Shaping a nanobody against a Rhodospirillales cupin

The target is a cupin from Rhodospirillales, possibly one domain of a larger protein: MRRFIYSSIAVFAVVQGVAAAEQHGSMLMLPNGDSVKWQPGPADLPKGSQIAVLAGDPGQPGPFVLRVKFPPNTLVAPHRHATAENLTVLTGQFYHAMGEKVDKSSGEQMKPGGFVYLPGQMPHYVWTTDTESVVQVTGTGPFGLIYVNPSDNPGKTN

The starting binder is a 123-residue nanobody: QVQLQESGGGLVQAGGSLRLSCTASGRTFDNYNMGWFRQAPGKEREFVATVSWITGNTDYADSVKGRFTISRDNAKNTVYLQMNSLKPEDTAVYYCAASVGFDRLTADAYDYWGQGTQVTVSS

This is the structural model for those sequences.
């Protein structure tokens, strides 16, 4: 994203006392989730995934709030995170299972409002079926995906 | 299949400036964190600067803060490192790198690396 090329300018863009770029601790209010601005997801998520960072920065130490929109019929292969994950399903149907090998019969269907707290380093996988799903993830960064099988990382399998 | 090519290295006197460029090819660059690392002879590769594709946040090693600026131009598929007030201890091979995930602060987070460009700062 070009924003950081211009964020050297944003270092100084606190000019207006208002710019979102100075928003280290500025309040953000989204009365309607439909107003979220989606960006392409990182390359290590399945193609077509989209994200929105609502607070913090998942690539840095410290708390963050992230939303992920998964396309239909999408699997995030078995992986773990270095730090704990709090995941809440906001829309759609979403499946979550523990383990290092995909067995969709062992998973739990999660509906809107569903929640999982996942301690760090625990292998798991998630998938969608015929609808897209939006989830919200909170935690403490750096947040990343460490695939059980590195070849399952979409960012490394072009 | 991201391919990274650095340019702009060279010999410069202390106090001088250089601008490094790194051009990515193979795919669009707009969802990769980009970073610069350097390695001096006999030393381990160290972090210099990074920019997040998501948030736009930049991070710098303490040793270069205030002197170096990372920026990117997505239209040219290029990331830059502007290096000002150069010191002999900045002498190193500089590497451009790209990360496929969120983490961007350590070398282990980076998946694609350029070949490097030599920067030599004479006293």
């Amino acid at each position: 994203m070009r924003r950081f090329i211009y964020s050297s300018i944003a270092v100084f863009a606190v000019v207006q006392g208002v710019a979102a770029a100075e928003q280290h601790g500025s309040m953000l209010m989204l009365p309607n989730g439909d107003s979220v601005k989606w960006q392409p997801g990182p390359a290590d998520l399945p193609k077509g995934s989209q994200i929105a960072v609502l607070a913090g920065d998942p690539g840095q130490p410290g708390p963050f709030v992230l939303r992920v929109k998964f396309p239909p019929n999408t699997l995030v292969a078995p992986h773990r995170h270095a730090t704990a994950e709090n995941l809440t399903v906001l829309t759609g149907q979403f499946y979550h299972a523990m383990g290092e090998k995909v067995d969709k019969s062992s998973g739990e269907q999660m509906k809107p409002g569903g929640f999982v707290y996942l301690p760090g380093q625990m292998p798991h996988y998630v998938w969608t079926t015929d609808t897209e799903s939006v989830v919200q993830v909170t935690g403490t960064g750096p947040f990343g995906l460490i695939y059980v099988n590195p070849s399952d990382n979409p960012g490394k399998t072009n | 299949q991201v391919q990274l090519q650095e340019s702009g290295g060279g010999l410069v006197q202390a106090g001088g400036s250089l601008r490094l460029s790194c051009t990515a090819s193979g795919r669009t660059f707009d969802n990769y964190n980009m970073g610069w690392f350097r390695q001096a002879p006999g030393k381990e590769r160290e972090f210099v600067a990074t920019v997040s594709w998501i948030t736009g946040n930049t991070d710098y090693a303490d040793s270069v803060k205030g002197r170096f600026t990372i920026s990117r131009d997505n239209a040219k598929n290029t990331v830059y490192l502007q290096m000002n007030s150069l010191k002999p201890e900045d002498t190193a091979v500089y590497y451009c790198a790209a990360s496929v995930g969120f983490d961007r602060l350590t070398a282990d987070a980076y998946d694609y690396w350029g070949q490097g460009t030599q920067v030599t700062v004479s006293s």

Residues are numbered sequentially along each chain, not by an antibody scheme. All structures and outcomes here come from computer prediction, with nothing measured in an assay.

The nanobody sits mostly on loops. Its Phe102, in CDR3, lies against the target's Pro42, Ile51, Pro58, Leu66 and Phe143, while its Arg104 forms a salt bridge with the target's Asp57. CDR1 and CDR2 meet the target's stretch from Gln39 to Ala43. Each variant is compared with the reference, the best design so far.

The Gly56Pro form of the binder is predicted to grip the target more tightly and becomes the reference. Neither residue makes steady contact from this CDR2 position, so proline may act by stiffening the loop. The pose shifts, and the binder's Arg27 and Trp53 gain hydrogen bonds to the target's backbone while its Thr55 and Asn57 lose theirs to the target's Asp57.

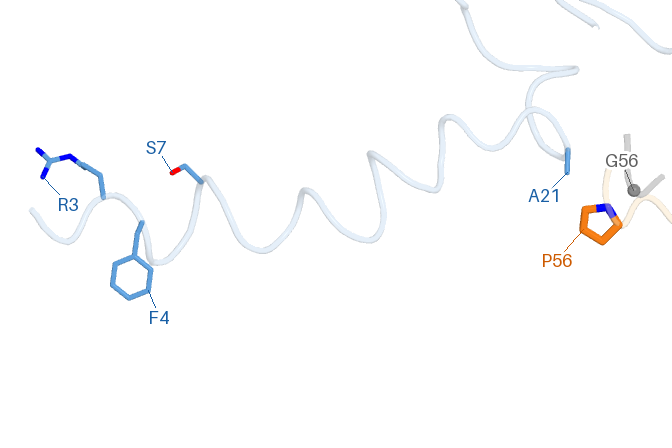
Gly56Pro, with the old residue gray, the new one orange, and the target's Arg3, Phe4, Ser7 and Ala21 blue. Dashes in these pictures mark polar contacts in a single prediction; some don't hold up in repeat predictions, and the text doesn't count them.

The predicted effect of Arg104Lys on binding is negative. The pose moves, although lysine keeps the salt bridge to the target's Asp57. Arginine's broader charged group may fit better, but the contacts do not settle it.

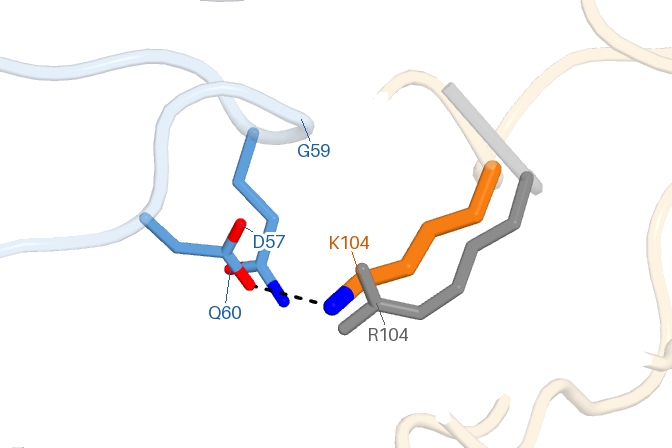
Arg104Lys beside the target's Asp57, Gly59 and Gln60.

In this model, Trp53Ala + Ile54Phe leaves the binder better at binding, and both substitutions carry forward. Phe54 takes over the target's Gly41 and Pro42 from the tryptophan and keeps isoleucine's contact with the target's Ile51. Ala53 bonds through its backbone to the target's Gln39, and CDR2 regains its hydrogen bonds to the target's Asp57. Moving the aromatic ring along the loop may seat it better, though neither substitution is tested alone.

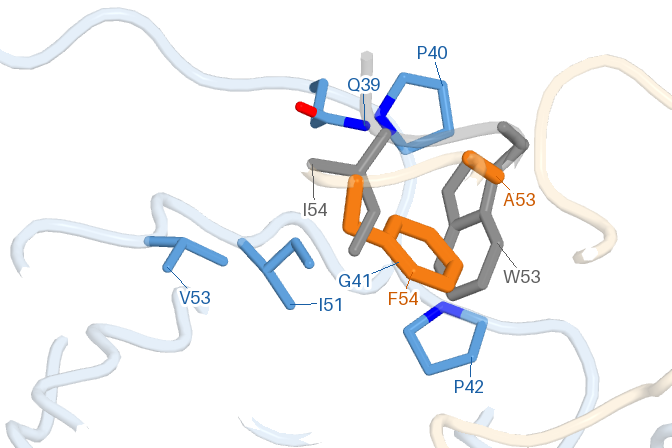
Trp53Ala + Ile54Phe with the target's Gln39 to Pro42, Ile51 and Val53.

Asn31Ala + Asp59Val is an affinity-reducing change in the prediction. In CDR1, Ala31 gives up a hydrogen bond to the backbone of the target's Gly41. In CDR2, Val59 merely rests against the target's Gln60, where aspartate made a hydrogen bond. Either loss could matter.

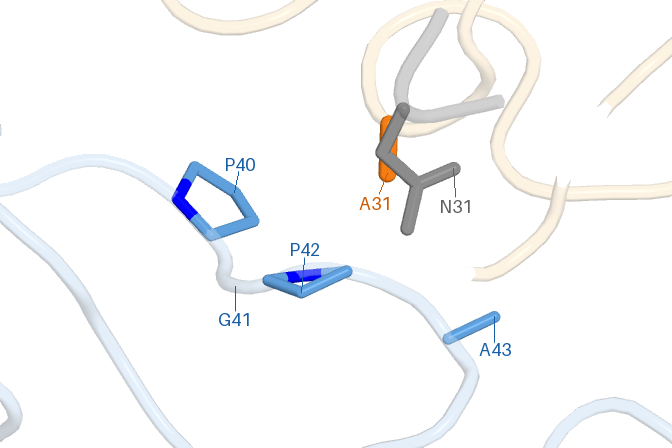
Asn31Ala near the target's Pro40 to Ala43.

The Pro56Ala + Asp59Ser binder is expected to hold on about as tightly as the reference. Pro56, which by now touches the target's His24, gives way to an alanine with no steady partner. Ser59 only grazes the target's Gln60, which bonds to the binder's Arg104 instead. Both original contacts seem dispensable.

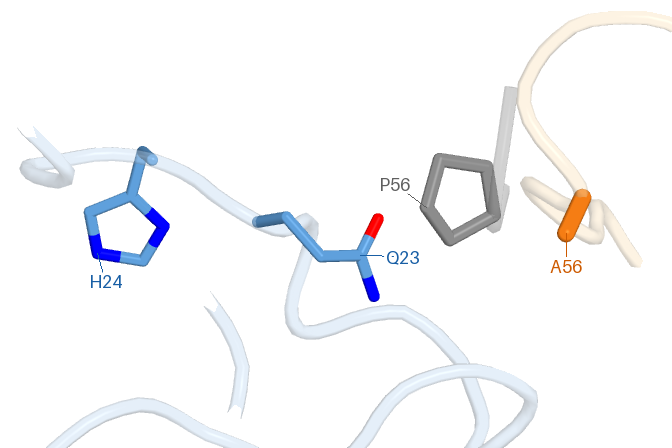
Pro56Ala near the target's Gln23 and His24.

The computed effect of Pro56Leu + Asp103His is roughly neutral. Leu56 loses touch with the target's His24. In CDR3, His103 leans on the target's Pro142, which aspartate only brushed, without evident net benefit.

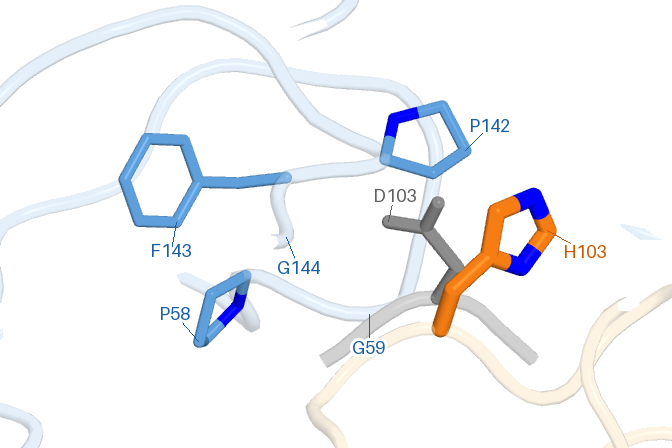
Asp103His with the target's Pro58, Gly59 and Pro142 to Gly144.

Asn31Tyr + Asp111Glu appears to make the modelled binder worse. Glu111 preserves CDR3's salt bridge to the target's Lys156, while Tyr31 trades the hydrogen bond to the target's Gly41 for contact with its Pro40. Both variants lacking Asn31 fall behind, which suggests its bond matters, though each carries a second substitution.

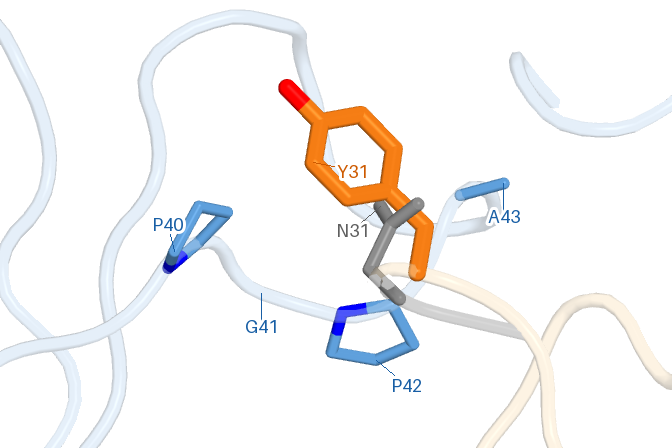
Asn31Tyr beside the target's Pro40 to Ala43.

Val100Gly is predicted to be about affinity-neutral. This CDR3 position loses its side-chain packing against the target's Ala43, Asp44 and Gly155 but keeps its backbone hydrogen bonds with the first two. The backbone is probably what counts here.

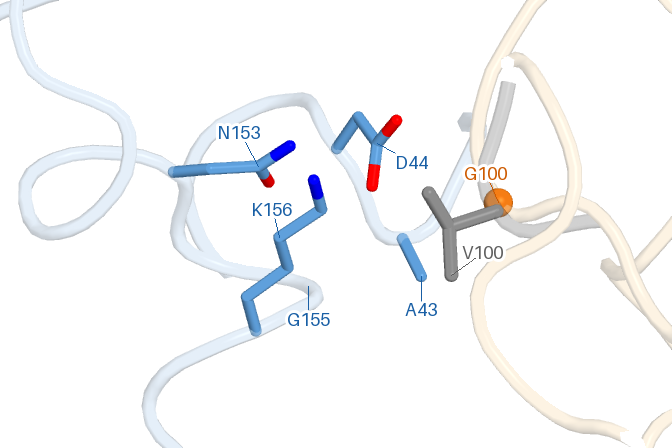
Val100Gly with the target's Ala43, Asp44, Asn153, Gly155 and Lys156.

The Phe54Ile + Pro56Gly form grips less tightly in the model. Ile54 touches the same target residues as phenylalanine, Gly41, Pro42 and Ile51, while Gly56 loses the target's His24. A flat ring may cover this patch better, or glycine may loosen the loop.

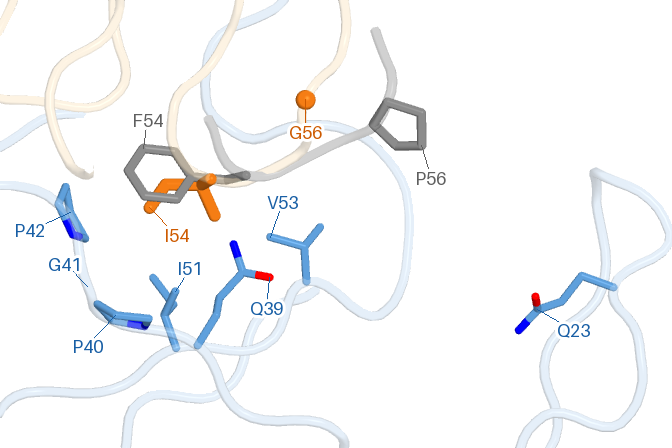
Phe54Ile + Pro56Gly with the target's Gln23, Gln39 to Pro42, Ile51 and Val53.

Pro56Glu + Asp103Phe has little effect on predicted binding. Glu56 finds no steady partner, and Phe103 settles against the target's Pro142, Phe143 and Gly144. The added nonpolar contact brings no overall gain.

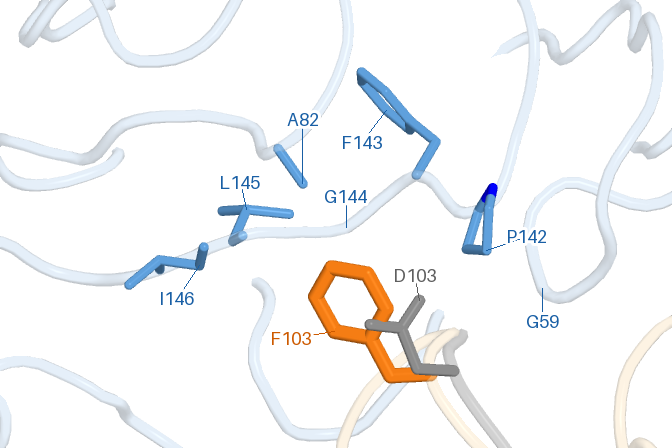
Asp103Phe with the target's Gly59, Ala82 and Pro142 to Ile146.

In this model, Tyr32Phe + Phe54Trp leaves binding about where it was. Phe32, in CDR1, meets the target's Ala43 as tyrosine did, so the hydroxyl seems unnecessary. Trp54 still covers the target's Pro42 and Ile51 and bonds to the backbone of its Pro40, suggesting room for a larger ring.

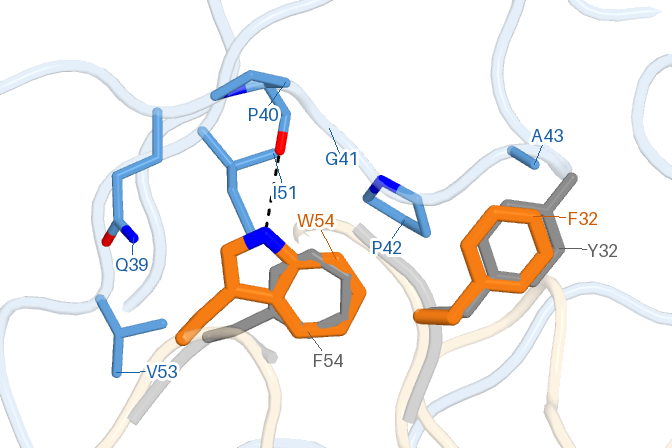
Tyr32Phe + Phe54Trp with the target's Gln39 to Ala43, Ile51 and Val53.

Pro56Gly + Asp103Pro is computed to be close to affinity-neutral. Gly56 again loses the target's His24, while Pro103 lies along the target's Pro142 to Gly144. Since glycine is tolerated here, the earlier drop with Phe54Ile + Pro56Gly more likely reflects the missing ring, unless Pro103 is compensating.

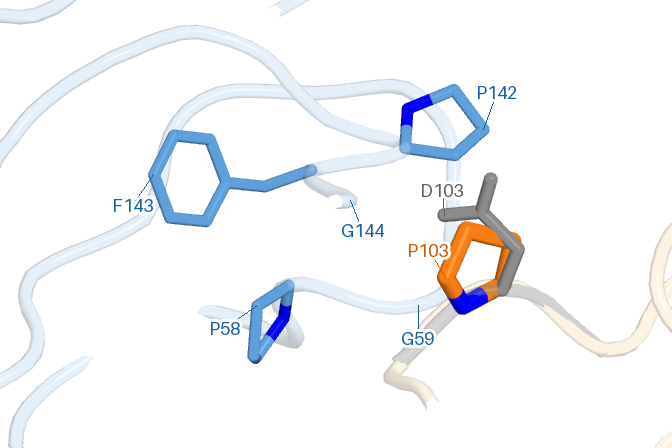
Asp103Pro with the target's Pro58, Gly59 and Pro142 to Gly144.

The Tyr32Arg binder is predicted to grip about as tightly as the reference. Arginine hardly reaches the target's Ala43, and the binder's Val100 also loses its packing there, apparently at little cost.

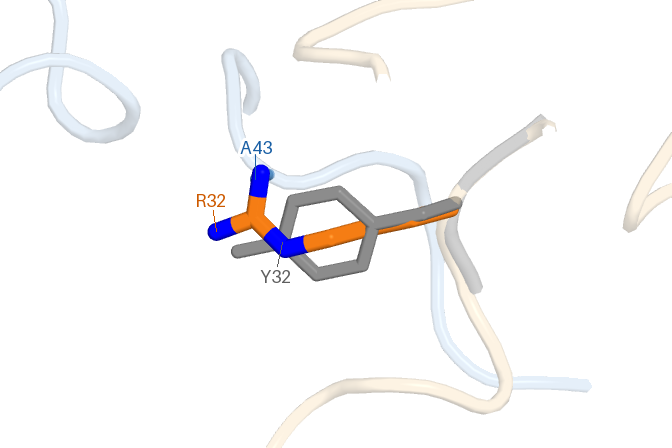
Tyr32Arg beside the target's Ala43.

The predicted effect of Phe102Gly + Leu105Arg is strongly negative. The model cannot place this binder with confidence, so its contacts are unknown. Stripping Phe102's ring from the target's hydrophobic cluster is the likely cause, but putting a charge where Leu105 met the target's Gln60 may contribute.

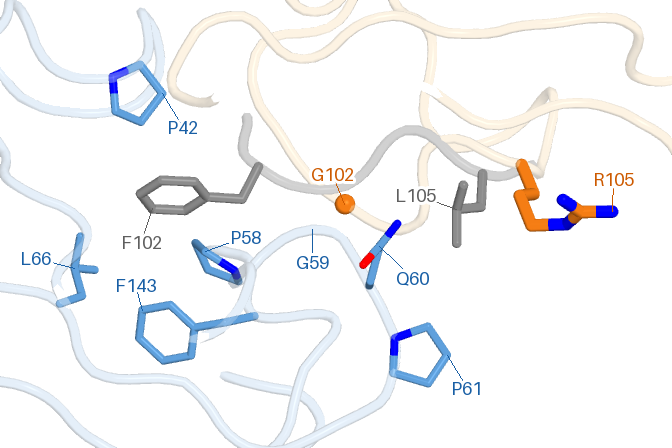
Phe102Gly + Leu105Arg laid onto the reference pose, with the target's Pro42, Pro58 to Pro61, Leu66 and Phe143.

Asp103Leu leaves the modelled binder no better or worse. Leucine lines the target's Pro142 to Gly144, but the pose shifts and the binder's Phe102 loses the target's Phe143. One contact may simply offset the other.

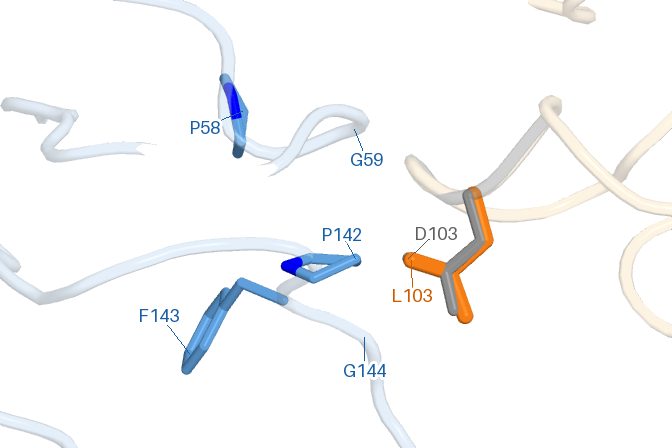
Asp103Leu, with the old binder laid onto the new pose, near the target's Pro58, Gly59 and Pro142 to Gly144.

Arg104Pro causes a large drop in predicted affinity. Proline touches the target's Gly59 but cannot form the salt bridge to its Asp57. The binder's Asp59 also loses the target's Gln60, and its Phe102 loses the target's Phe143, so proline may disturb the loop as well as remove the charge.

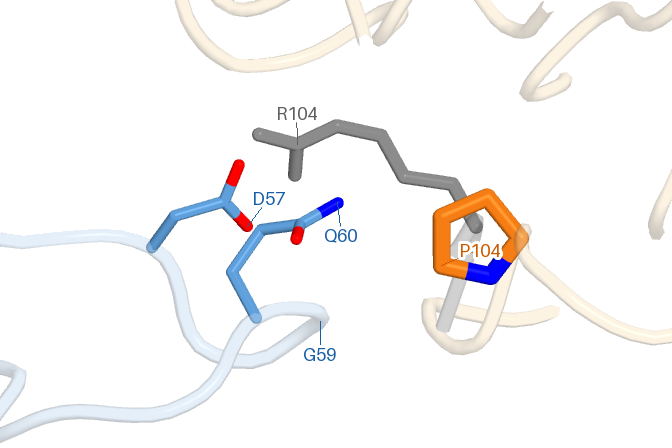
Arg104Pro beside the target's Asp57, Gly59 and Gln60.

The Tyr32Arg + Val100Gly form is predicted to grip more tightly and becomes the reference. Arg32 now rests on the target's Ala43 and bonds to the backbone of its Gly155 and Asn158. Gly100 keeps its backbone bonds, and the binder's Asn31 gains one with the target's Ala43. Each substitution was neutral alone, so removing valine plausibly clears a path for arginine.

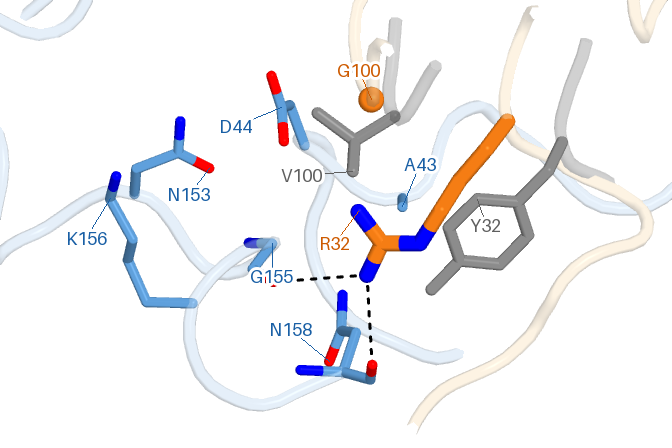
Tyr32Arg + Val100Gly with the target's Ala43, Asp44, Asn153, Gly155, Lys156 and Asn158.

The best design overall carries Tyr32Arg + Trp53Ala + Ile54Phe + Gly56Pro + Val100Gly. It has a confidently modelled interface and is predicted to bind far better than the start: QVQLQESGGGLVQAGGSLRLSCTASGRTFDNRNMGWFRQAPGKEREFVATVSAFTPNTDYADSVKGRFTISRDNAKNTVYLQMNSLKPEDTAVYYCAASGGFDRLTADAYDYWGQGTQVTVSS

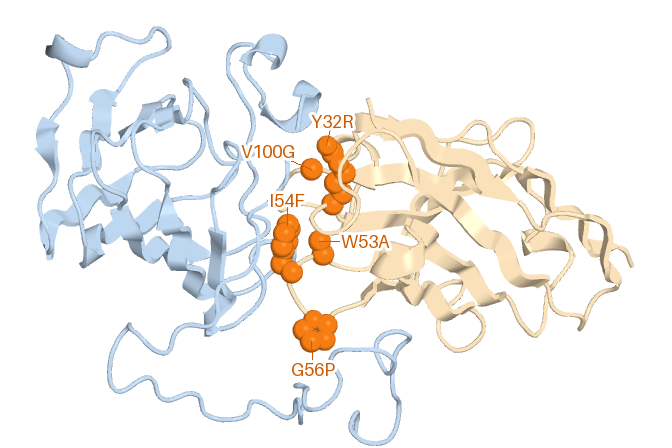
The final complex, with the target pale blue, the binder pale orange and the substituted side chains as orange spheres.

For this target, the predictions favor two aromatic anchors on the binder: Phe102 in the hydrophobic cluster around the target's Pro42, Leu66 and Phe143, and phenylalanine or tryptophan at 54 over the target's Pro42 and Ile51, with a small neighbor at 53. They favor arginine at 104 facing the target's Asp57, and probably asparagine at 31 bonding to the target's backbone. Arginine at 32 helps when paired with glycine at 100, whose backbone holds the target's Ala43 and Asp44.

Binder position 103 accepts varied side chains, as does 56 in the remodelled CDR2, despite proline's early benefit. The changes to avoid are lysine or proline at 104 and, less certainly, removing either aromatic anchor or Asn31.